A binder for this site on the AMP-binding protein from Chitinophaga sp. GbtcB8 faces a mixed chemical problem. Nonpolar side chains project from a helix, next to a short strand and several charged residues. Covering nonpolar surface releases ordered water, but any polar group buried along the way needs a new partner.

The target sequence: MLTYRQLDEHANRLAHYLQTKYSVGNGVLVGIFQERSEWQVISILGIMKAGAAYVPVDPAYPQERIRYILSDSDLRVLLDEAALSQFREELADYPVTALPRTLQPD

The starting nanobody: QVQLVESGGGLVQAGGSLRLSCAASGSISDLDNVGWYRQAPGKQRELVAAIVDEDIIYYADSVKGRFTLSRDNAKNTVYLQMNSLKPEDTAVYYCNVVGDRSYWGQGTQVTVSS

Backbone model:
Amino acid sequence: MLTYRQLDEHANRLAHYLQTKYSVGNGVLVGIFQERSEWQVISILGIMKAGAAYVPVDPAYPQERIRYILSDSDLRVLLDEAALSQFREELADYPVTALPRTLQPD
Amino acid sequence: QVQLVESGGGLVQAGGSLRLSCAASGSISDLDNVGWYRQAPGKQRELVAAIVDEDIIYYADSVKGRFTLSRDNAKNTVYLQMNSLKPEDTAVYYCNVVGDRSYWGQGTQVTVSS
């Protein structure tokens, strides 16, 4: 089980990752298509810390609902299990510190 | 039709307290994923406090120990108790509830005078 500090540090790293790799910031939508886990919590917090909004896509939803959400949302990126695995491989490349509060997201 | 209505903002002296409320109406059935954000002029919107997945509670380092997030599911209302307020807490505060989609309130101004 991750500590509160570890969740926060991973979420900070994810926020930097999303900003750097996908230009995620204010006004951007990021999908979450993951099973429940501590990494889902990290994903939600990371998106929130980046100033973006998340769109939940539960794997248990009917297939037609999943397709509708994905087709109707203008997602910059979908954080599915594969994307999450890639982030974990790159984890050490990103700072554990919070994003600077003085930056203007675009 | 869903609305979030924020209240409780205002002007307060440093060291004082305010309690923000965010009442959800319409088809919102739970408050399992909620957040409070703030945005000062010319600054990036920042996450202040959140409930994630019903039972995980997050606070930004800048407010930890001073702010308390709570909810009343019977009233479909989320609260942010803000104690020991500082001038740097001055901002527009927004509530966010995530269900089948993300819902936002209109914002309520908090001004902390020195």

All structures here were computed, and every gain, loss or lack of change is an estimate, not a measurement. Residues are numbered sequentially along each chain, without an antibody scheme, and every replacement belongs to the binder.

At the start, the nanobody's second binding loop, CDR2, lay against the target helix bearing Val41, Ile44, Leu45, Met48 and Lys49. CDR3 met target Tyr54 and Pro56 on the strand, while framework Glu46 formed a salt bridge with target Arg101.

The first mutant, Val52Leu/Val98His, was predicted to be harmless, with no real gain. In CDR2, leucine kept valine's contact with target Val41 but traded Ile44 for Leu45. In CDR3, histidine still lay against target Tyr54 but lost Pro56. Both positions seemed to tolerate some reshaping, and the starting design was retained.

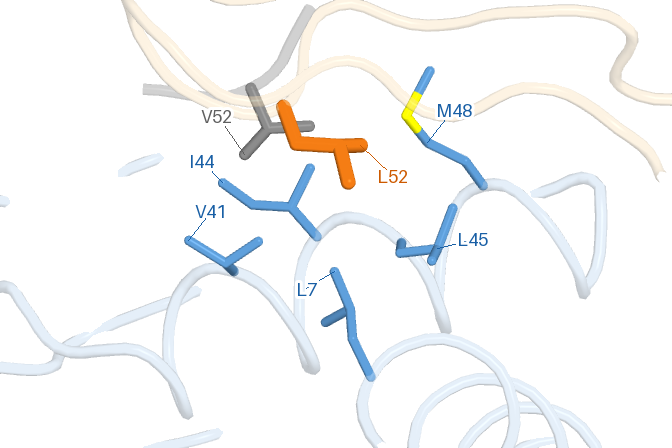
Val52Leu beside target Val41, Ile44 and Leu45, with the old side chain gray, the new one orange and target residues blue. The close-ups each come from a single predicted structure, whose polar contacts are dashed; the text follows the consensus of the predictions, so the two can differ.

Asn33Asp/Val98Ile was strongly disfavored by the calculation. Asn33 in CDR1 had only grazed target Ile44 and Tyr54, and binder Val98 had rested on the strand. The mutant could not be placed reliably. A negative charge near nonpolar surface may have been costly, although the larger isoleucine could also have contributed.

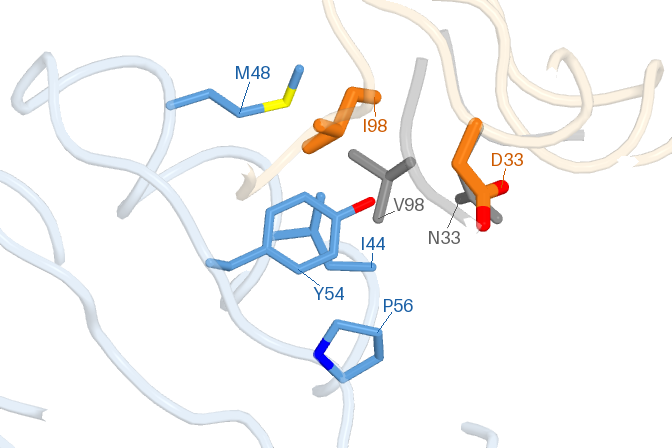
Asn33Asp/Val98Ile overlaid on the earlier pose, near target Ile44, Met48, Tyr54 and Pro56.

Ala50Lys/Ile57Leu, both in CDR2, was predicted to be harmful. Binder Ala50 had sat against target Met48, and Ile57 had made a backbone hydrogen bond to target Tyr4. No dependable arrangement emerged, perhaps because a long, charged lysine fitted poorly where a methyl group had met methionine.

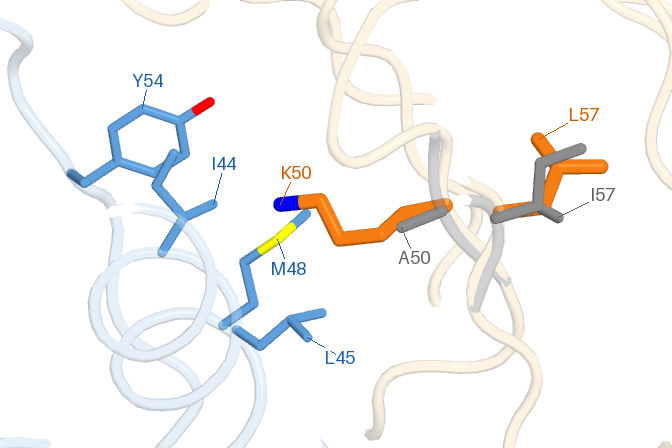
Ala50Lys/Ile57Leu overlaid on the earlier pose, near target Ile44, Leu45 and Met48.

The CDR3 pair Val98Arg/Gly99Asp was disfavored. Valine had covered target Tyr54 and Pro56, with glycine just brushing the proline. Two new charges beside these rings, or the loss of glycine's flexibility, might have been responsible, but the mutant's placement was too uncertain to tell.

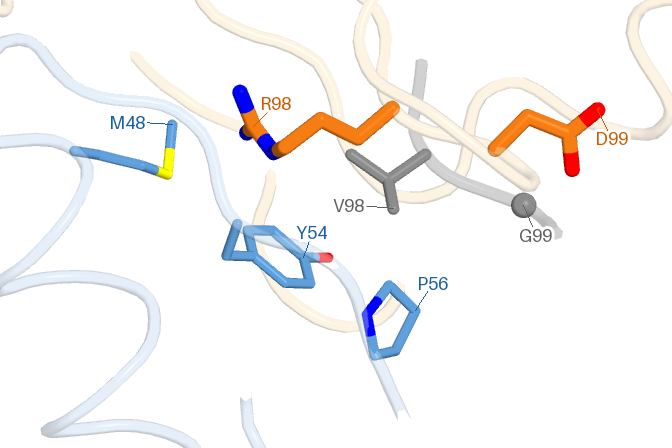
Val98Arg/Gly99Asp with target Met48, Tyr54 and Pro56.

For Asp53Gly/Ile56Val/Tyr59Ile, the predicted effect was very harmful. These CDR2 residues had supplied, respectively, a salt bridge to target Arg36, packing against Val41 and a backbone hydrogen bond to Tyr4. With all three altered and no trustworthy model of the complex, the damage could not be traced to any one.

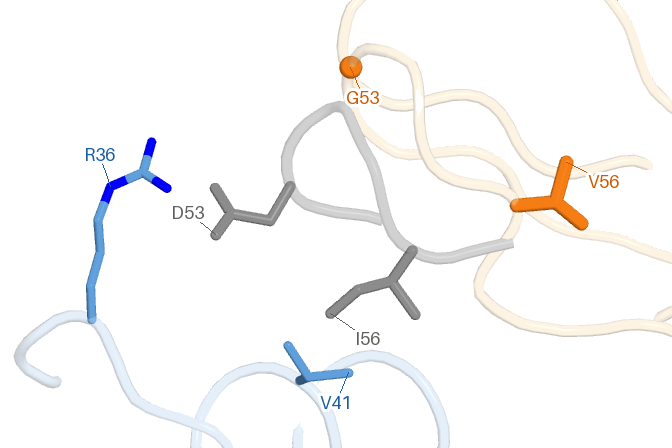
Asp53Gly and Ile56Val overlaid on the earlier pose, beside target Arg36 and Val41.

Asn33Ala/Val52Leu came out as neutral in the calculation. Alanine lay against target Tyr54 and made a backbone hydrogen bond to it, where asparagine had hardly reached. Leucine again exchanged target Ile44 for Leu45. The new contacts brought no net benefit, so the starting sequence remained the best design so far.

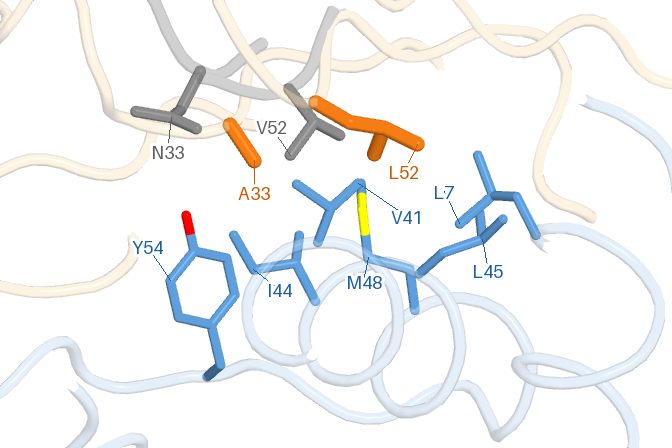
Asn33Ala/Val52Leu among target Val41, Ile44, Leu45 and Tyr54.

Asp32Asn/Tyr58Trp was predicted to be helpful and became the best design so far. In CDR2, Tyr58 had leaned on target Leu45 and Lys49 and hydrogen-bonded to the lysine. Tryptophan kept that packing, extended it to target Tyr4, and hydrogen-bonded to Asp8 instead. Its indole offers a broader face and an NH donor suited to a carboxylate, a plausible source of the gain. Binder position 32 had no stable target contact before or after, though removing its charge may also have mattered.

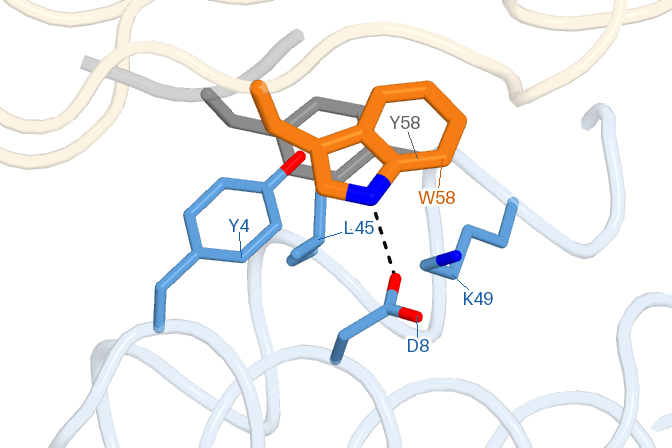
Tyr58Trp with target Tyr4, Asp8, Leu45 and Lys49.

On that new background, the calculation disfavored Ile57Val/Ser102Arg. Binder position 57 only skimmed target Tyr4 with either side chain. In CDR3, serine had scarcely reached the strand, whereas arginine lay against target Ala52 and Ala53 and hydrogen-bonded to the backbone of Ala52. These added contacts did not explain the loss.

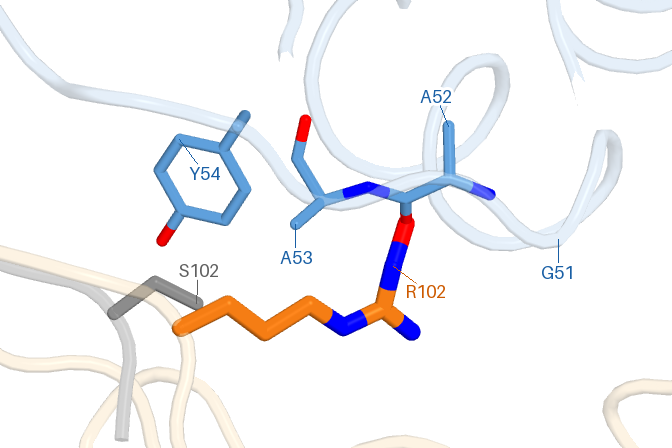
Ser102Arg beside target Gly51, Ala52, Ala53 and Tyr54.

Asn33Ala/Val52Phe/Val98Gln was favored by the calculation, and all three replacements were carried forward. Phenylalanine kept valine's contacts with target Val41 and Ile44 and added Leu45 and Met48, spreading across the nonpolar helix face. Binder position 33 shifted from target Tyr54 to Met48.

Glutamine gave up valine's packing on target Tyr54 and Pro56, instead touching Ala53 and hydrogen-bonding to the backbone of Ala52 and Tyr54. An amide suits exposed backbone because it can both donate and accept hydrogen bonds. Meanwhile, binder Asn32 settled onto target Tyr54 and Pro56, with a backbone hydrogen bond to the tyrosine. The benefit may have come from this rearrangement as a whole.

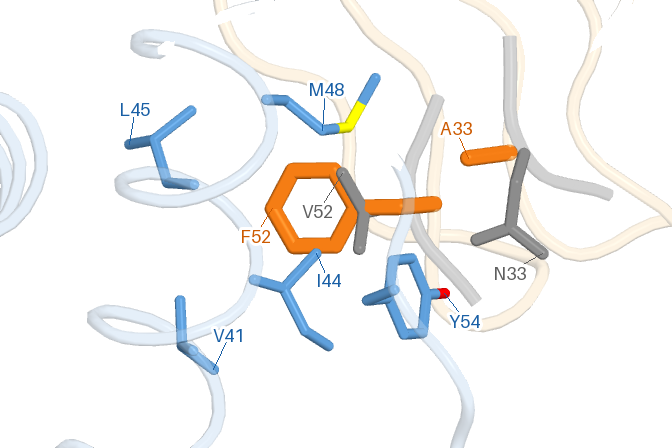
Val52Phe and Asn33Ala near target Val41, Ile44, Leu45, Met48 and Tyr54, with the old binder overlaid on the new pose.

Next came Phe52Leu/Trp58Tyr, which was predicted to be harmful. Leucine held target Val41 and Leu45 but lost Ile44 and Met48. Tyrosine recovered its hydrogen bond to target Lys49 at the expense of Tyr4 and Asp8. Binder Asn32 also left the strand, and new contacts from binder Ala33, Tyr37 and Gln98 apparently did not compensate.

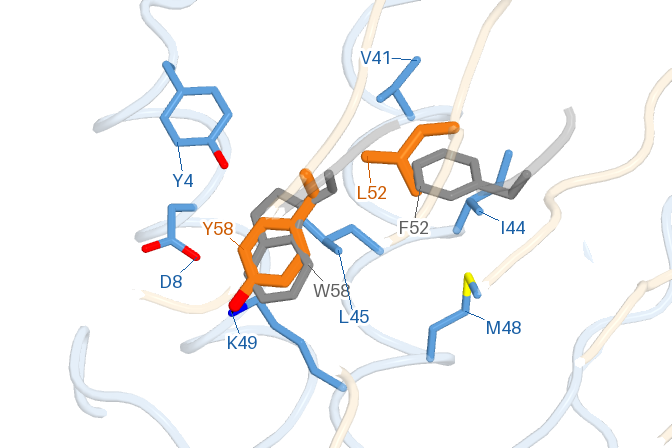
Phe52Leu/Trp58Tyr with target Tyr4, Asp8, Val41, Ile44, Leu45 and Lys49.

The calculation favored Asp53Leu/Gly99Leu, making it the best design so far. Binder position 53 surrendered its salt bridge with target Arg36 and packed against Gln40 and Ile44, while binder Phe52 lost touch with target Met48. An exposed salt bridge often contributes little because water competes for both charges, so covering more helix may have been the better bargain. Binder position 99 had no lasting contact in either form, but an effect on the shape of CDR3 could not be excluded.

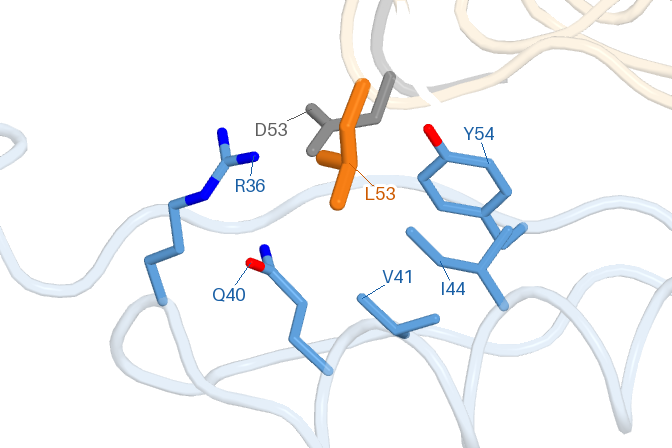
Asp53Leu beside target Arg36, Gln40 and Ile44.

Leu53Met/Tyr59Asn/Asp100Asn was predicted to be harmless, but was no advance and was not kept. Methionine preserved leucine's contacts and also reached target Arg36 and Val41, suggesting that another flexible nonpolar chain could serve here. Binder Asn59 retained the backbone hydrogen bond to target Tyr4, although binder Lys64 lost its contact with that ring. Position 100 in CDR3 gave up only a glancing touch on target Leu29.

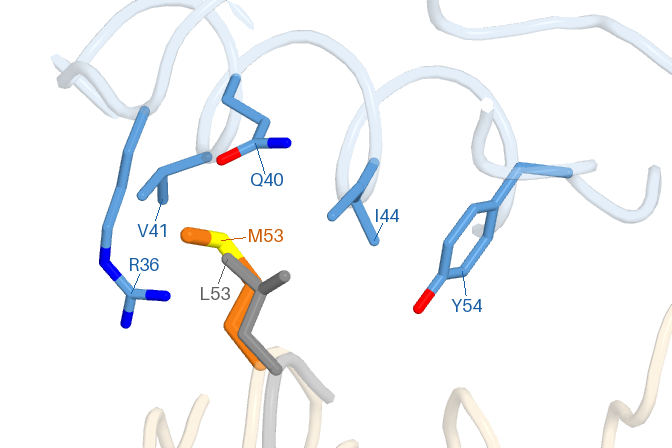
Leu53Met with target Arg36, Gln40, Val41 and Ile44.

With Asn32Thr/Ile56Val, the predicted effect was harmful. Threonine kept the backbone hydrogen bond and packing at target Tyr54 but missed Pro56, and the shorter valine lost isoleucine's faint contact with target Val41. Either reduction in coverage could have accounted for the result.

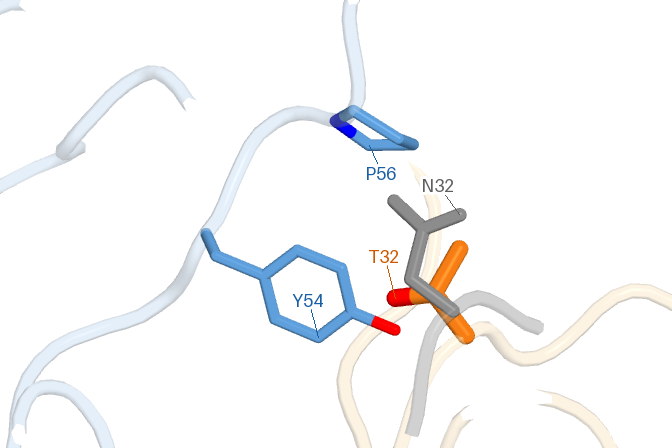
Asn32Thr beside target Tyr54 and Pro56.

Phe52Asp/Ser102Tyr was heavily disfavored. Phenylalanine had covered target Val41, Ile44 and Leu45, while serine had lain at the fringe of target Ala52 and Ala53. The mutant had no credible docked position. Burying a carboxylate on that nonpolar patch would probably be expensive, though the bulky tyrosine was not tested separately.

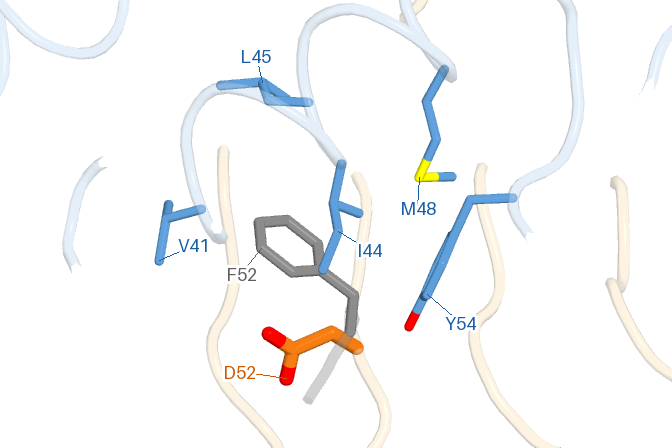
Phe52Asp overlaid on the earlier pose, near target Val41, Ile44 and Leu45.

Asn32Thr/Tyr59Ala/Ser102Val was predicted to be very harmful. This time threonine retained only the backbone hydrogen bond to target Tyr54, losing asparagine's packing on both Tyr54 and Pro56. Alanine kept the backbone bond to target Tyr4, and valine pressed more closely than serine on target Ala53. Poorer coverage of the strand was a plausible contributor, but the contacts did not clearly explain so large a decline.

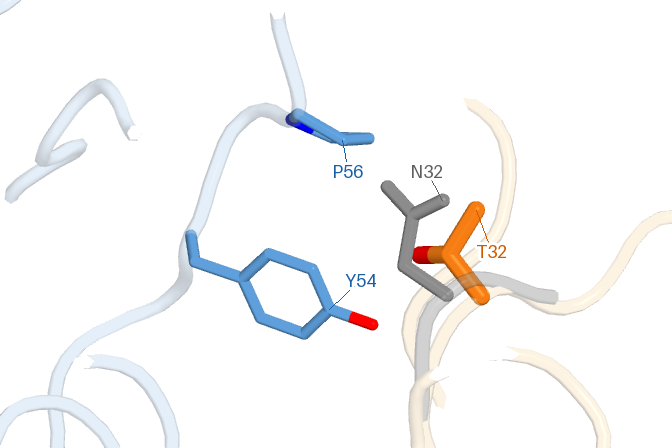
Asn32Thr in this mutant, with target Tyr54 and Pro56.

Phe52Leu/Trp58Tyr, now made in the design carrying Leu53 and Leu99, was strongly disfavored by the calculation. Leucine lost target Ile44, tyrosine again bonded to Lys49 while abandoning Tyr4 and Asp8, and framework Trp104 lost a hydrogen bond to target Asn26. The larger aromatic pair was thus preferred on two backgrounds, although each ring's share remained unresolved.

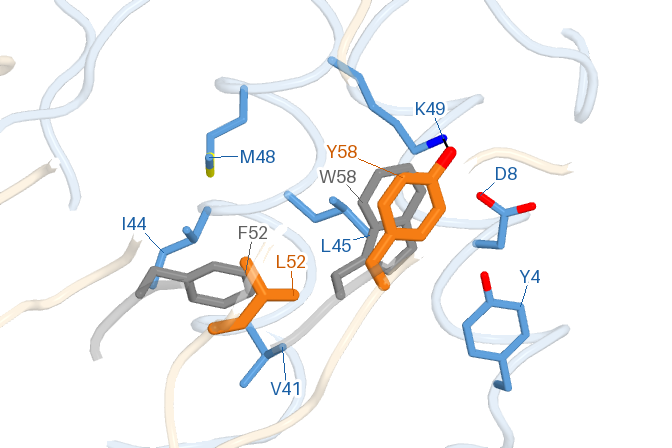
Phe52Leu/Trp58Tyr on this background, near target Tyr4, Asp8, Ile44, Leu45 and Lys49.

For Leu53Phe/Asn96Phe/Asp100Arg, the calculation predicted a severely harmful effect. Leucine had fitted against target Gln40 and Ile44. In CDR3, Asn96 had lacked a steady partner and Asp100 had just grazed target Leu29. The complex could not be modelled with confidence, leaving crowding by either ring and the charge reversal as possible causes.

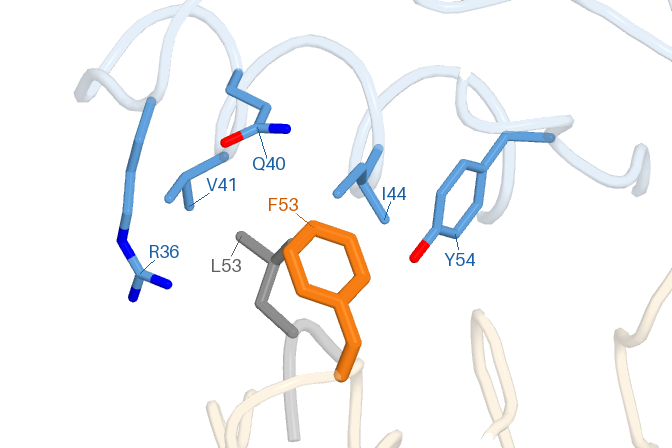
Leu53Phe overlaid on the earlier pose, beside target Arg36, Gln40 and Ile44.

Trp58Phe/Tyr59Arg was sharply disfavored. Tryptophan had hydrogen-bonded to target Tyr4 and Asp8 while also covering Leu45 and Lys49, and binder Tyr59 had made its backbone bond to Tyr4. No reliable placement was found for the mutant. Phenylalanine's smaller ring has no hydrogen-bond donor, which may have mattered, as may the new positive charge beside it.

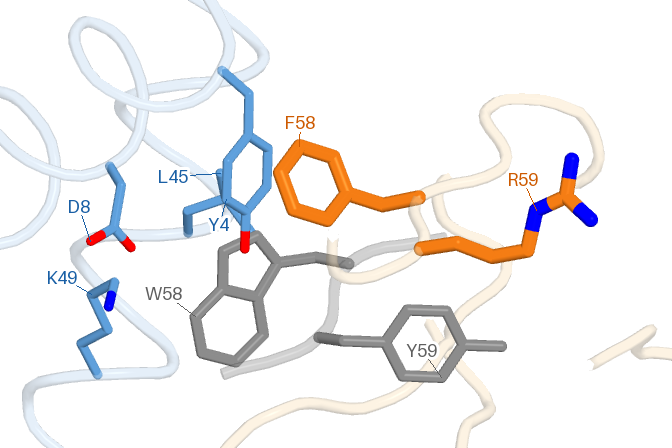
Trp58Phe/Tyr59Arg with target Tyr4, Asp8, Leu45 and Lys49.

The best design overall carried Asp32Asn/Asn33Ala/Val52Phe/Asp53Leu/Tyr58Trp/Val98Gln/Gly99Leu. It was strongly favored over the starting nanobody, and its interface was predicted with confidence.

Its sequence: QVQLVESGGGLVQAGGSLRLSCAASGSISDLNAVGWYRQAPGKQRELVAAIFLEDIIWYADSVKGRFTLSRDNAKNTVYLQMNSLKPEDTAVYYCNVQLDRSYWGQGTQVTVSS

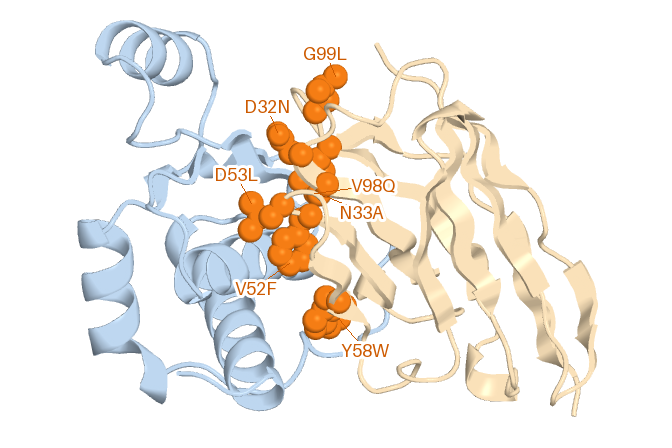
The whole final complex, with the target pale blue, the binder pale orange and side chains that differ from the start as orange spheres.

Against this target, the predictions favor a binder that covers the helix with nonpolar side chains and supplies hydrogen bonds around it. In CDR2, that means phenylalanine at 52 over target Val41, Ile44 and Leu45, a flexible nonpolar residue such as leucine or methionine at 53, and tryptophan at 58 to span from the helix to target Tyr4 and Asp8. Along the strand they favor neutral amides, with binder Asn32 against target Tyr54 and Pro56 and binder Gln98 bonding to the backbone. Small alanines at binder positions 33 and 50 accommodate target Met48, and framework Glu46 keeps its salt bridge with target Arg101.

The predictions argue against charges at binder positions 33, 50, 52 and 98, against shrinking the aromatic pair at 52 and 58, and against threonine at 32. Because every mutant combined replacements, these preferences for single positions remain inferences, best supported where a pattern recurred.